User: The target is a response regulator from Alphaproteobacteria.

Target sequence: MRTSLNLAPASSHAERSRPANDDPVRRGGDDSGPATILVVEDEVLIRLAVADYLRTCGYRVLEASTGEEAQAVFGNDEHIEVLLTDIDLGRGMNGFELARWARGQHPNVRIMLTSGVSRMAQTAGELCELPLFKKPYPHEQLAEEIRRRLNAMRHAGPGD

Starting minibinder sequence: MTQLEKLLQSRFELLLFMVRNAEKMGPPAKDFTQLLYLILEVQIEEERRRERRRRRGGHHRHQ

Backbone model:
């Protein structure tokens, strides 16, 4: 059974690729790979919890503790589809400043700003579509439905 | 707002989120939100300890 929760191949990337798919490695490489989220949060335990949850949902997750570190991660990884950042990052660049920079430098990245733990939990839940299935479903059909929803998120959210 | 007030607000808002979404959350989401709640509890206790130290230090110095 193919249970991959990757975004790229099922959503006809080409017709919407102008703004939504500027990650060259993902476009030219492994289309079966998971969507990548960069999580930016200065509190280490909150960041680890959020990243772990998103990984459980099938995302590839990169982490940064500061806005400056996040900028460096963007410089090293061309496949970031979502920037999830807290507004308050302590010292240095805050999440608004990071978001403005990312919009200018990486216009196809979906930017999700959060203010505090509750909003970050809500945003992570939306990205995982809050596990809607309280009961087991047939594995193949469930995997395809989840993959289709993740593909829609990658192409519809940031681009639209 | 003080740091403690911000943390208490965050805990309250997280609790409301958990209650509003209780029926929609499966075990991974429940574990995740419960972990975040515990992290906030630790941070609140740490900040209460810091505030107690500031009050004691302030009384010692020049209050």
């Amino acid at each position: 059974m193919r249970t991959s929760l990757n975004l790229a191949p099922a959503s006809s990337h080409a017709e919407r690729s102008r703004p939504a798919n500027d990650d060259p490695v993902r476009r030219g490489g492994d289309d079966s790979g998971p969507a990548t989220i960069l999580v930016v949060e200065d509190e280490v335990l909150i960041r680890l919890a959020v990243a772990d949850y998103l990984r459980t949902c099938g995302y590839r997750v990169l982490e940064a503790s500061t806005g400056e570190e996040a900028q460096a991660v963007f410089g090293n990884d061309e496949h970031i589809e979502v920037l999830l950042t807290d507004i308050d990052l302590g010292r240095g660049m805050n999440g608004f400043e990071l978001a403005r920079w990312a919009r200018g430098q990486h216009p196809n990245v979906r930017i999700m700003l959060t203010s505090g733990v509750s909003r970050m939990a809500q945003t992570a839940g939306e990205l995982c579509e809050l596990p809607l299935f309280k009961k087991p479903y047939p594995h193949e059909q469930l995997a395809e439905e989840i993959r289709r929803r993740l593909n829609a998120m990658r192409h519809a959210g940031p681009g639209d | 707002m003080t740091q403690l007030e911000k943390l208490l607000q965050s805990r309250f808002e997280l609790l409301l989120f958990m209650v509003r979404n209780a029926e929609k959350m499966g075990p991974p989401a429940k574990d995740f939100t419960q972990l975040l709640y515990l992290i906030l509890e630790v941070q609140i206790e740490e900040e209460r300890r810091r505030e107690r130290r500031r009050r004691r230090g302030g009384h010692h110095r020049h209050q």

Model: All structures and binding outcomes here are computed predictions, and none has been measured.

User: The first step puts glutamine in place of the binder's Leu14, valine in place of Leu36 and leucine in place of Ile39. Leu14 rests on target Ser118, Leu36 on Ile46, Val117 and Ala121, and Ile39 on Leu45 and Ile46. Would predicted binding be worse or better?

Model: Much worse, with no reliable pose. Shortening or reshaping side chains against a hydrophobic patch may loosen the fit, but no single change can be blamed. The starting design remains the template, the best so far.

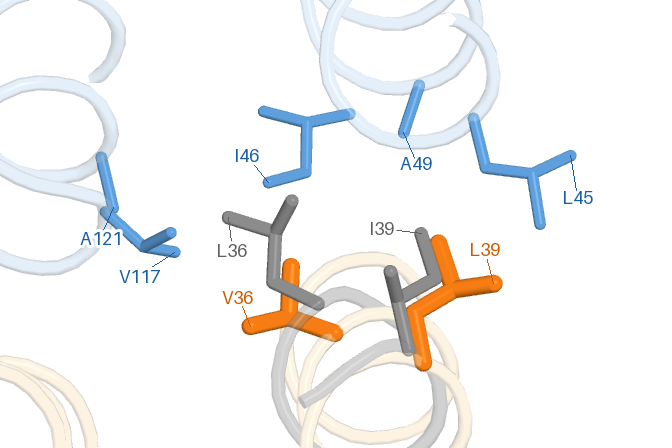
Valine at binder position 36 and leucine at 39, overlaid on the template's pose near target Leu45, Ile46 and Val117, with old side chains gray, new ones orange and target residues blue. Only one of the repeated predictions is pictured each time, with dashes for its possible hydrogen bonds; the description keeps to bonds found in a majority of the models.

User: How would you classify isoleucine in place of Leu14, which meets target Ser118, plus methionine in place of Glu23, which has no steady contact?

Model: Affinity-reducing, by prediction, so the template stays. The binder finds no dependable placement. Isoleucine branches closer to the backbone and may fit less well, though methionine could contribute.

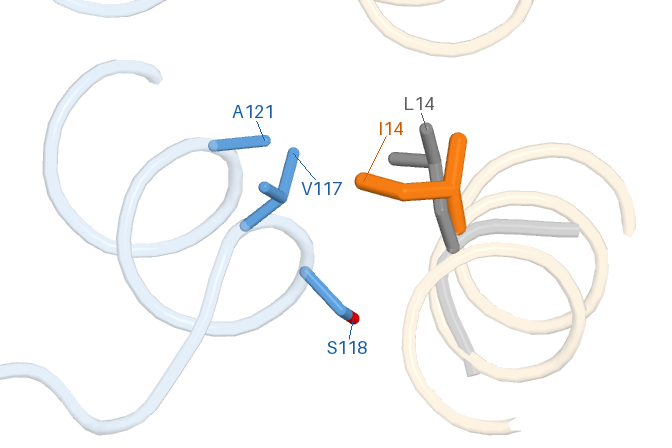
Isoleucine at binder position 14, overlaid on the template's pose near target Val117, Ser118 and Ala121.

User: Binder Phe32 lies against target Ala49, Val50, Tyr53, Ala121 and Ala124. Is proline in its place likely to harm binding?

Model: Yes, the predicted harm is severe, and no credible complex forms. Proline removes a ring that bridges target helices and probably also distorts the binder's second helix. Phe32 stays.

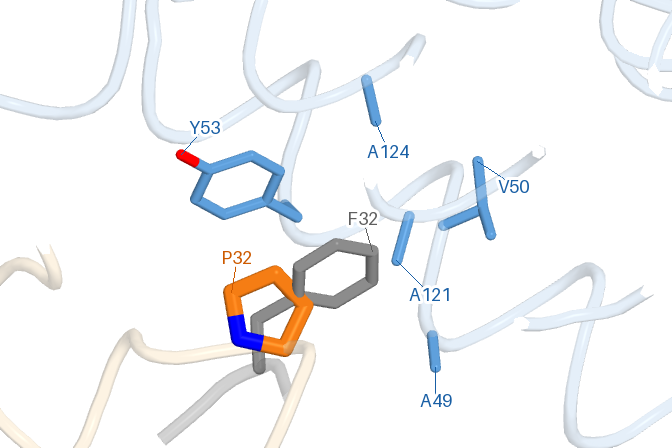
Proline at binder position 32, overlaid on the template's pose near target Ala49, Val50, Tyr53, Ala121 and Ala124.

User: Suppose tyrosine goes in place of Ala22, which has no regular contact, and phenylalanine in place of Gly26, which grazes target Pro131. Worse or better?

Model: Worse in the prediction, with an uncertain pose, so neither is kept. Two large rings may crowd the region around the binder's loop, though the contacts don't settle it.

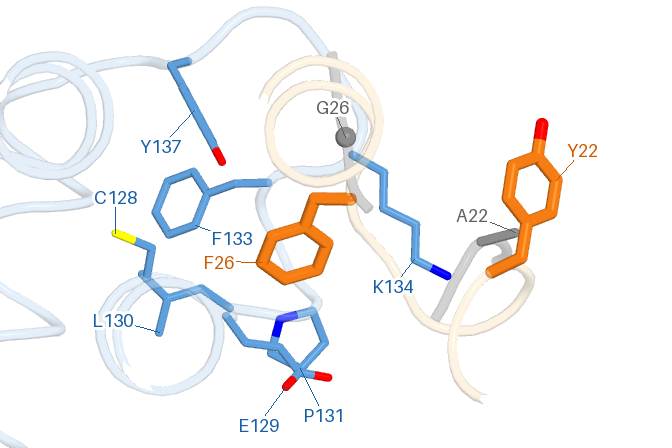
Tyrosine at binder position 22 and phenylalanine at 26, with target Leu130, Pro131 and Phe133.

User: Classify isoleucine in place of Asn21, tryptophan in place of Ala29 and aspartate in place of Ile39. Asn21 has no steady partner, Ala29 meets target Leu130 and Pro131, and Ile39 covers Leu45 and Ile46.

Model: Strongly affinity-reducing, as modelled, and the template holds. No reliable pose emerges. A charge against two hydrophobic side chains is a plausible cause, but aspartate isn't tested alone.

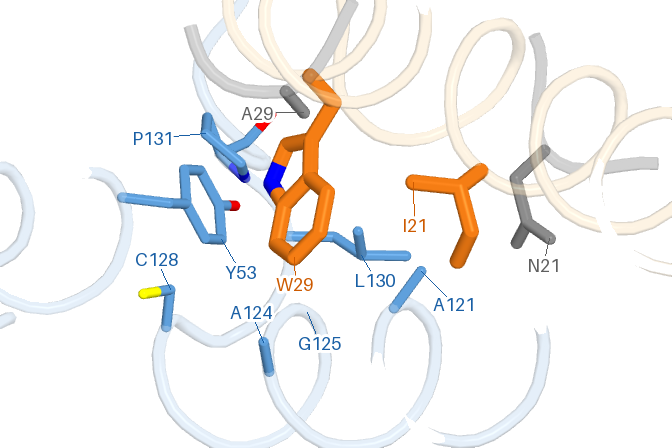
Isoleucine at binder position 21 and tryptophan at 29, overlaid on the template's pose near target Tyr53, Leu130 and Pro131.

User: Is harm likely from tyrosine in place of Glu13, with alanine in place of both Leu14 and Ile39? Glu13 makes a backbone hydrogen bond to target Ser118, Leu14 leans on that serine, and Ile39 on Leu45 and Ile46.

Model: Yes, a large loss is predicted, with no trustworthy pose. The alanines probably strip packing from both binder helices, while tyrosine's part is unclear. All three are dropped.

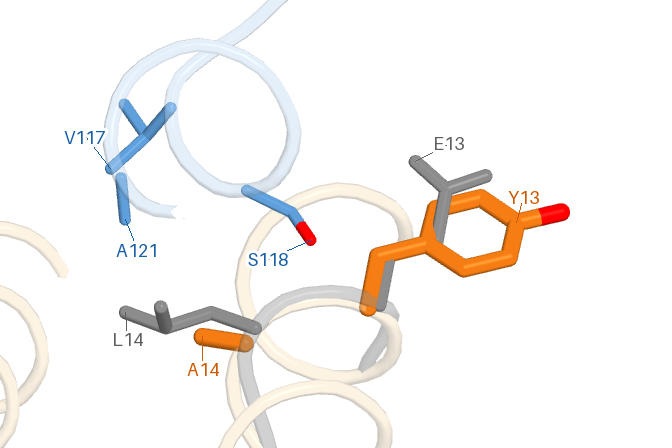
Tyrosine at binder position 13 and alanine at 14, overlaid on the template's pose near target Val117, Ser118 and Ala121.

User: What about valine in place of Pro28, methionine in place of Ile39 and tyrosine in place of Gln43? Pro28 brushes target Tyr53, Ile39 meets Leu45 and Ile46, and Gln43 touches and hydrogen-bonds to target Glu43.

Model: Predicted binding is much worse, and the placement becomes unreliable. Flexible methionine or bulky tyrosine may fit poorly, but their effects can't be separated here. The template is unchanged.

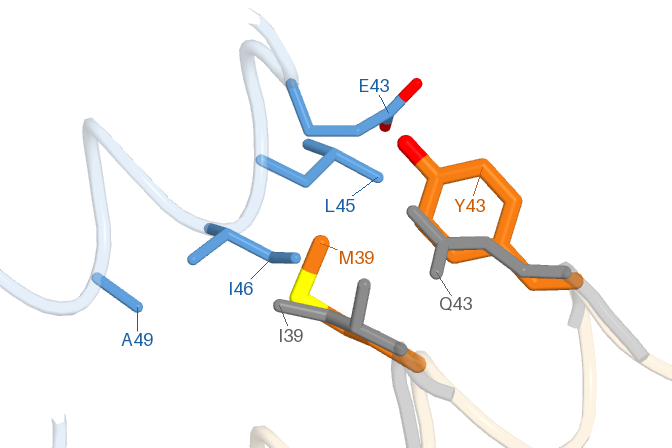
Methionine at binder position 39 and tyrosine at 43, overlaid on the template's pose near target Glu43, Leu45 and Ile46.

User: How do you classify methionine in place of Glu13 plus asparagine in place of Gln43? The old residues hydrogen-bond to target Ser118 and Glu43, respectively.

Model: Sharply affinity-reducing in the prediction, so both are discarded. There is no dependable pose, and the old contacts alone don't explain so large a loss.

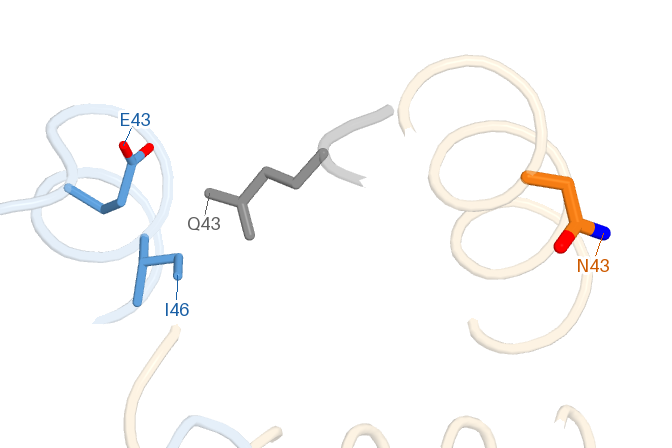
Asparagine at binder position 43, overlaid on the template's pose near target Glu43 and Ile46.

User: Ser10, in the binder's first helix, has no steady target contact. Is glutamine in its place likely to be harmful?

Model: No, it is predicted to help, and this becomes the template. The pose shifts, and Gln10 hydrogen-bonds to the backbone of target Val117. Its longer side chain probably reaches a polar group that serine cannot.

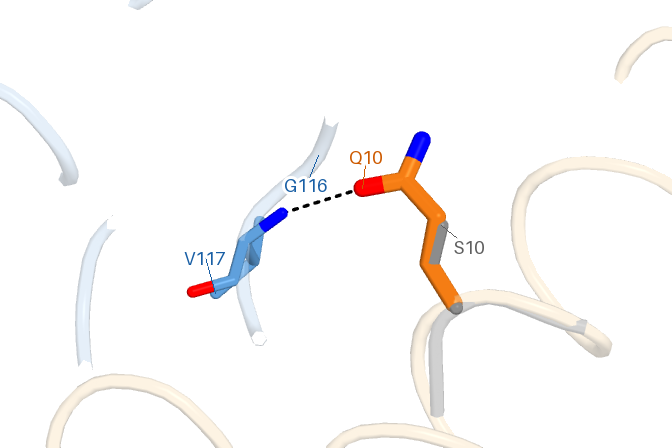
Glutamine at binder position 10 near target Gly116 and Val117, with the old binder overlaid on the new pose.

User: Would glycine in place of Pro28, which only skims target Tyr53, make binding worse or better?

Model: Neither, by prediction, so proline stays. Gly28 lightly touches target Tyr53, Lys135, Pro136 and Tyr137. Such glancing contacts seem to add little.

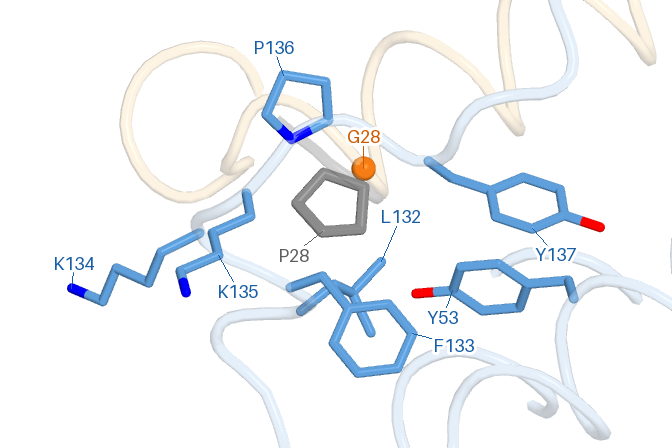
Glycine at binder position 28, with target Tyr53, Lys135, Pro136 and Tyr137.

User: Classify arginine in place of Leu14, which sits against target Ser118.

Model: Strongly affinity-reducing, as computed, with no convincing pose. This change stands alone, suggesting that the spot suits leucine's compact, nonpolar shape far more than a long, charged chain. Leu14 stays.

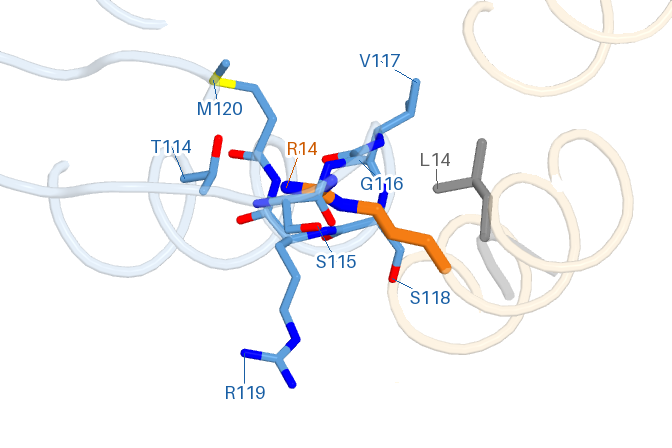
Arginine at binder position 14, overlaid on the template's pose near target Val117, Ser118 and Arg119.

User: In this template, Ile39 contacts target Leu45, Ile46 and Ile146. Is methionine in its place, by itself, likely to be harmful?

Model: Yes, very harmful in the prediction, and it is not kept. No reliable complex forms. Methionine is also hydrophobic, so isoleucine's branched, less flexible shape is probably what matters.

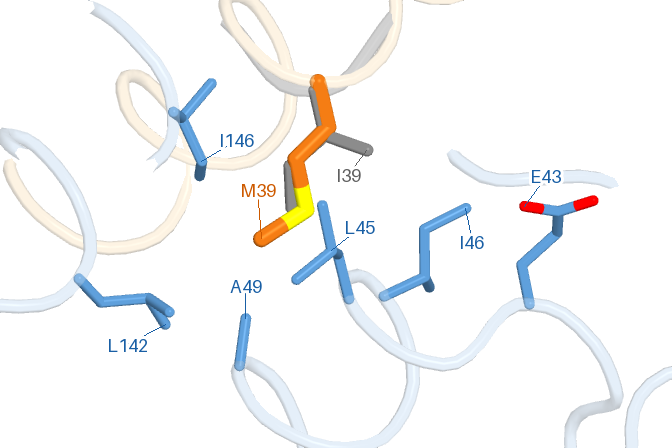
Methionine at binder position 39, with target Leu45, Ile46 and Ile146.

User: Ala29 now just grazes target Tyr53, and Leu40 rests on Val117. Would valine in place of Ala29 and tyrosine in place of Leu40 be worse or better?

Model: Much worse, as predicted, leaving the pose uncertain and the template unchanged. Tyrosine may be too large beside Val117, and valine is less favorable in a helix than alanine. Either could be responsible.

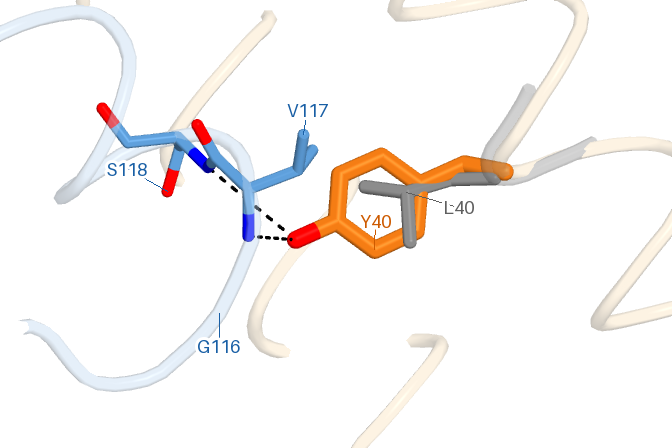
Tyrosine at binder position 40, with target Gly116, Val117 and Ser118.

User: How would you classify alanine in place of Glu13, which at this point hardly touches target Ser118?

Model: Neutral in the prediction, so Glu13 stays. Ala13 makes a backbone hydrogen bond to Ser118. That bond needs no particular side chain, and the glutamate appears to contribute little.

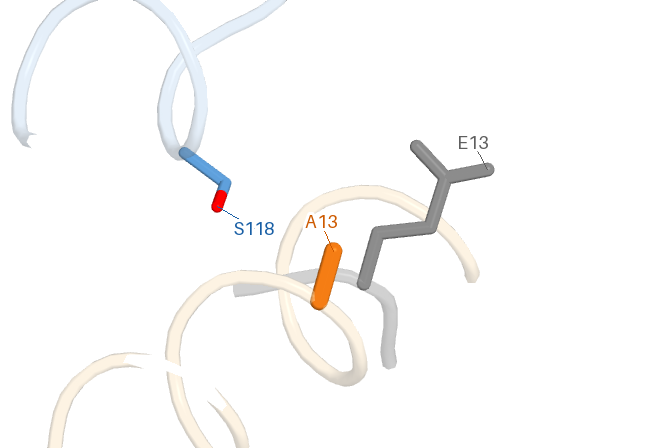
Alanine at binder position 13, with target Ser118.

User: Is harm likely from phenylalanine in place of Ala29 and arginine in place of Lys30? Ala29 brushes target Tyr53, and Lys30 has no steady contact.

Model: No, a large benefit is predicted, and both enter the template. Phe29 nestles against target Tyr53, Ala121 and Gly125, while Arg30 finds no regular partner. As the pose shifts, binder Gln10 gains contact with Gly116 and binder Phe17 loses Ala121. The ring probably fills space left by the small alanine and glycine, though arginine's share isn't isolated.

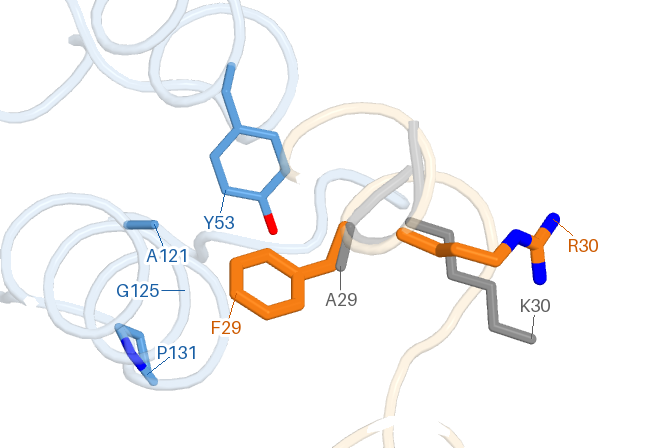
Phenylalanine at binder position 29 and arginine at 30, with target Tyr53, Ala121 and Gly125.

User: Consider tryptophan in place of Gln10, leucine in place of Ile39 and isoleucine in place of Leu40. Gln10 touches target Gly116 and bonds to Val117's backbone, Ile39 meets Leu45 and Ile46, and Leu40 meets Val117. Worse or better?

Model: Worse, by prediction, so the template holds. In a shifted pose, Trp10 lies against target Glu43, Gly116 and Val117 without the hydrogen bond. Leu39 keeps only Leu45, Ile40 still meets Val117, and binder Leu36 loses Ala121. Binder Lys6 gains a salt bridge to target Asp88, but the lost bond and packing may outweigh it.

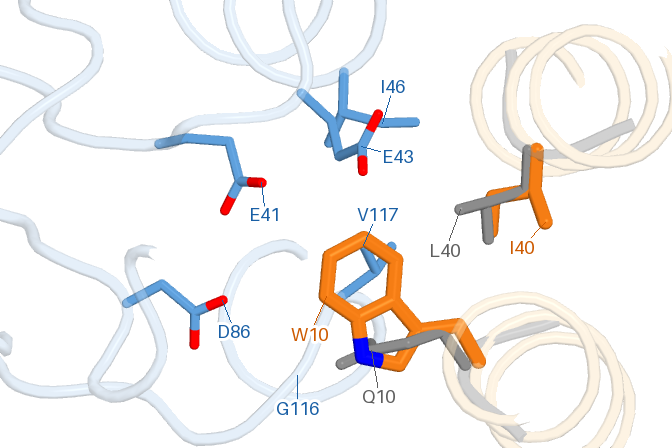
Tryptophan at binder position 10 and isoleucine at 40 near target Glu43, Gly116 and Val117, with the old binder overlaid on the new pose.

User: Classify histidine in place of Leu15, serine in place of Gly26 and leucine in place of Gln43. Only Gln43 has a steady contact, its hydrogen bond to target Glu43.

Model: Affinity-enhancing, as modelled, and all three join the template. The pose shifts and Leu43 packs against target Glu43, while His15 and Ser26 have no consistent partners. Leucine may cover the nonpolar stem of the glutamate, but the other two could help indirectly.

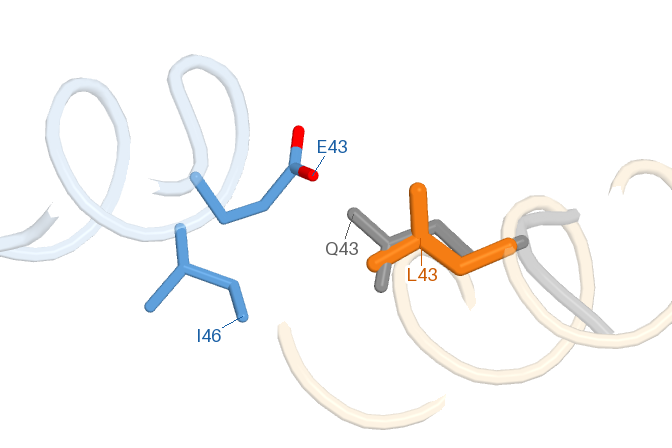
Leucine at binder position 43, with target Glu43 and Ile46.

User: Is isoleucine in place of Pro28, with alanine in place of Leu36, likely to be harmful? Pro28 skims target Tyr53, and Leu36 sits among Ile46, Val117 and Ala121.

Model: Yes, the predicted loss is large, with no reliable pose, so neither is kept. Alanine probably leaves a gap in the hydrophobic center of the interface, though isoleucine may contribute.

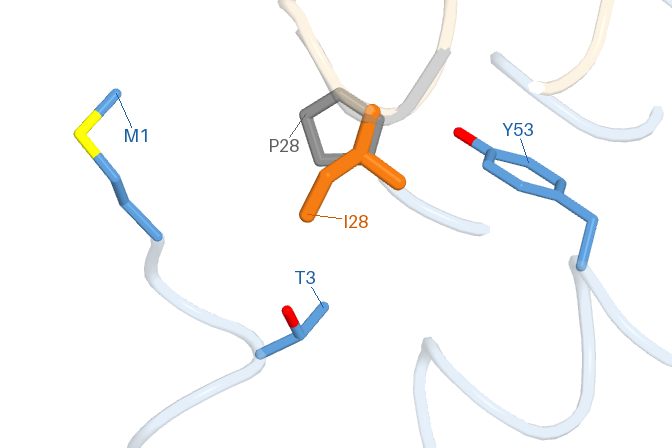
Isoleucine at binder position 28, overlaid on the template's pose near target Met1, Thr3 and Tyr53.

User: Which design is best overall?

Model: The one carrying Gln10, His15, Ser26, Phe29, Arg30 and Leu43. It has a confidently modelled interface and is predicted to bind far better than the start.

Its sequence is: MTQLEKLLQQRFELHLFMVRNAEKMSPPFRDFTQLLYLILEVLIEEERRRERRRRRGGHHRHQ

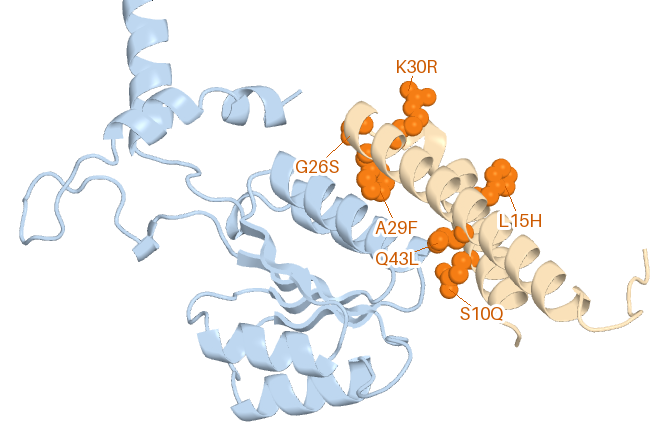
The whole final complex, with the target pale blue, the binder pale orange and side chains that differ from the start as orange spheres.

User: What does this target want from a binder?

Model: The predictions favor a closely fitted hydrophobic face on the binder's second helix. Aromatic Phe29 and Phe32 share target Tyr53 and Ala121, with Phe32 also covering Ala49, Val50 and Ala124. Branched aliphatic residues continue that face: Leu35 on Ala49, Leu36 on Ile46, Val117 and Ala121, Ile39 on Leu45, Leu40 on Val117, and Leu43 on Glu43.

On the first helix, they favor a polar side chain at 10 long enough to reach target Val117's backbone, as glutamine is, and leucine at 14 against Ser118. Binder Phe17 adds packing with Gln122, and Lys6 pairs with Asp88. Positions 13 and 28 tolerate alanine and glycine, respectively, without gain.

The clearest changes to avoid, each predicted to be very damaging alone, are proline at 32, arginine at 14 and methionine at 39. Shrinking Leu36 or putting tyrosine at 40 also looks unfavorable, though that evidence comes only from combined changes.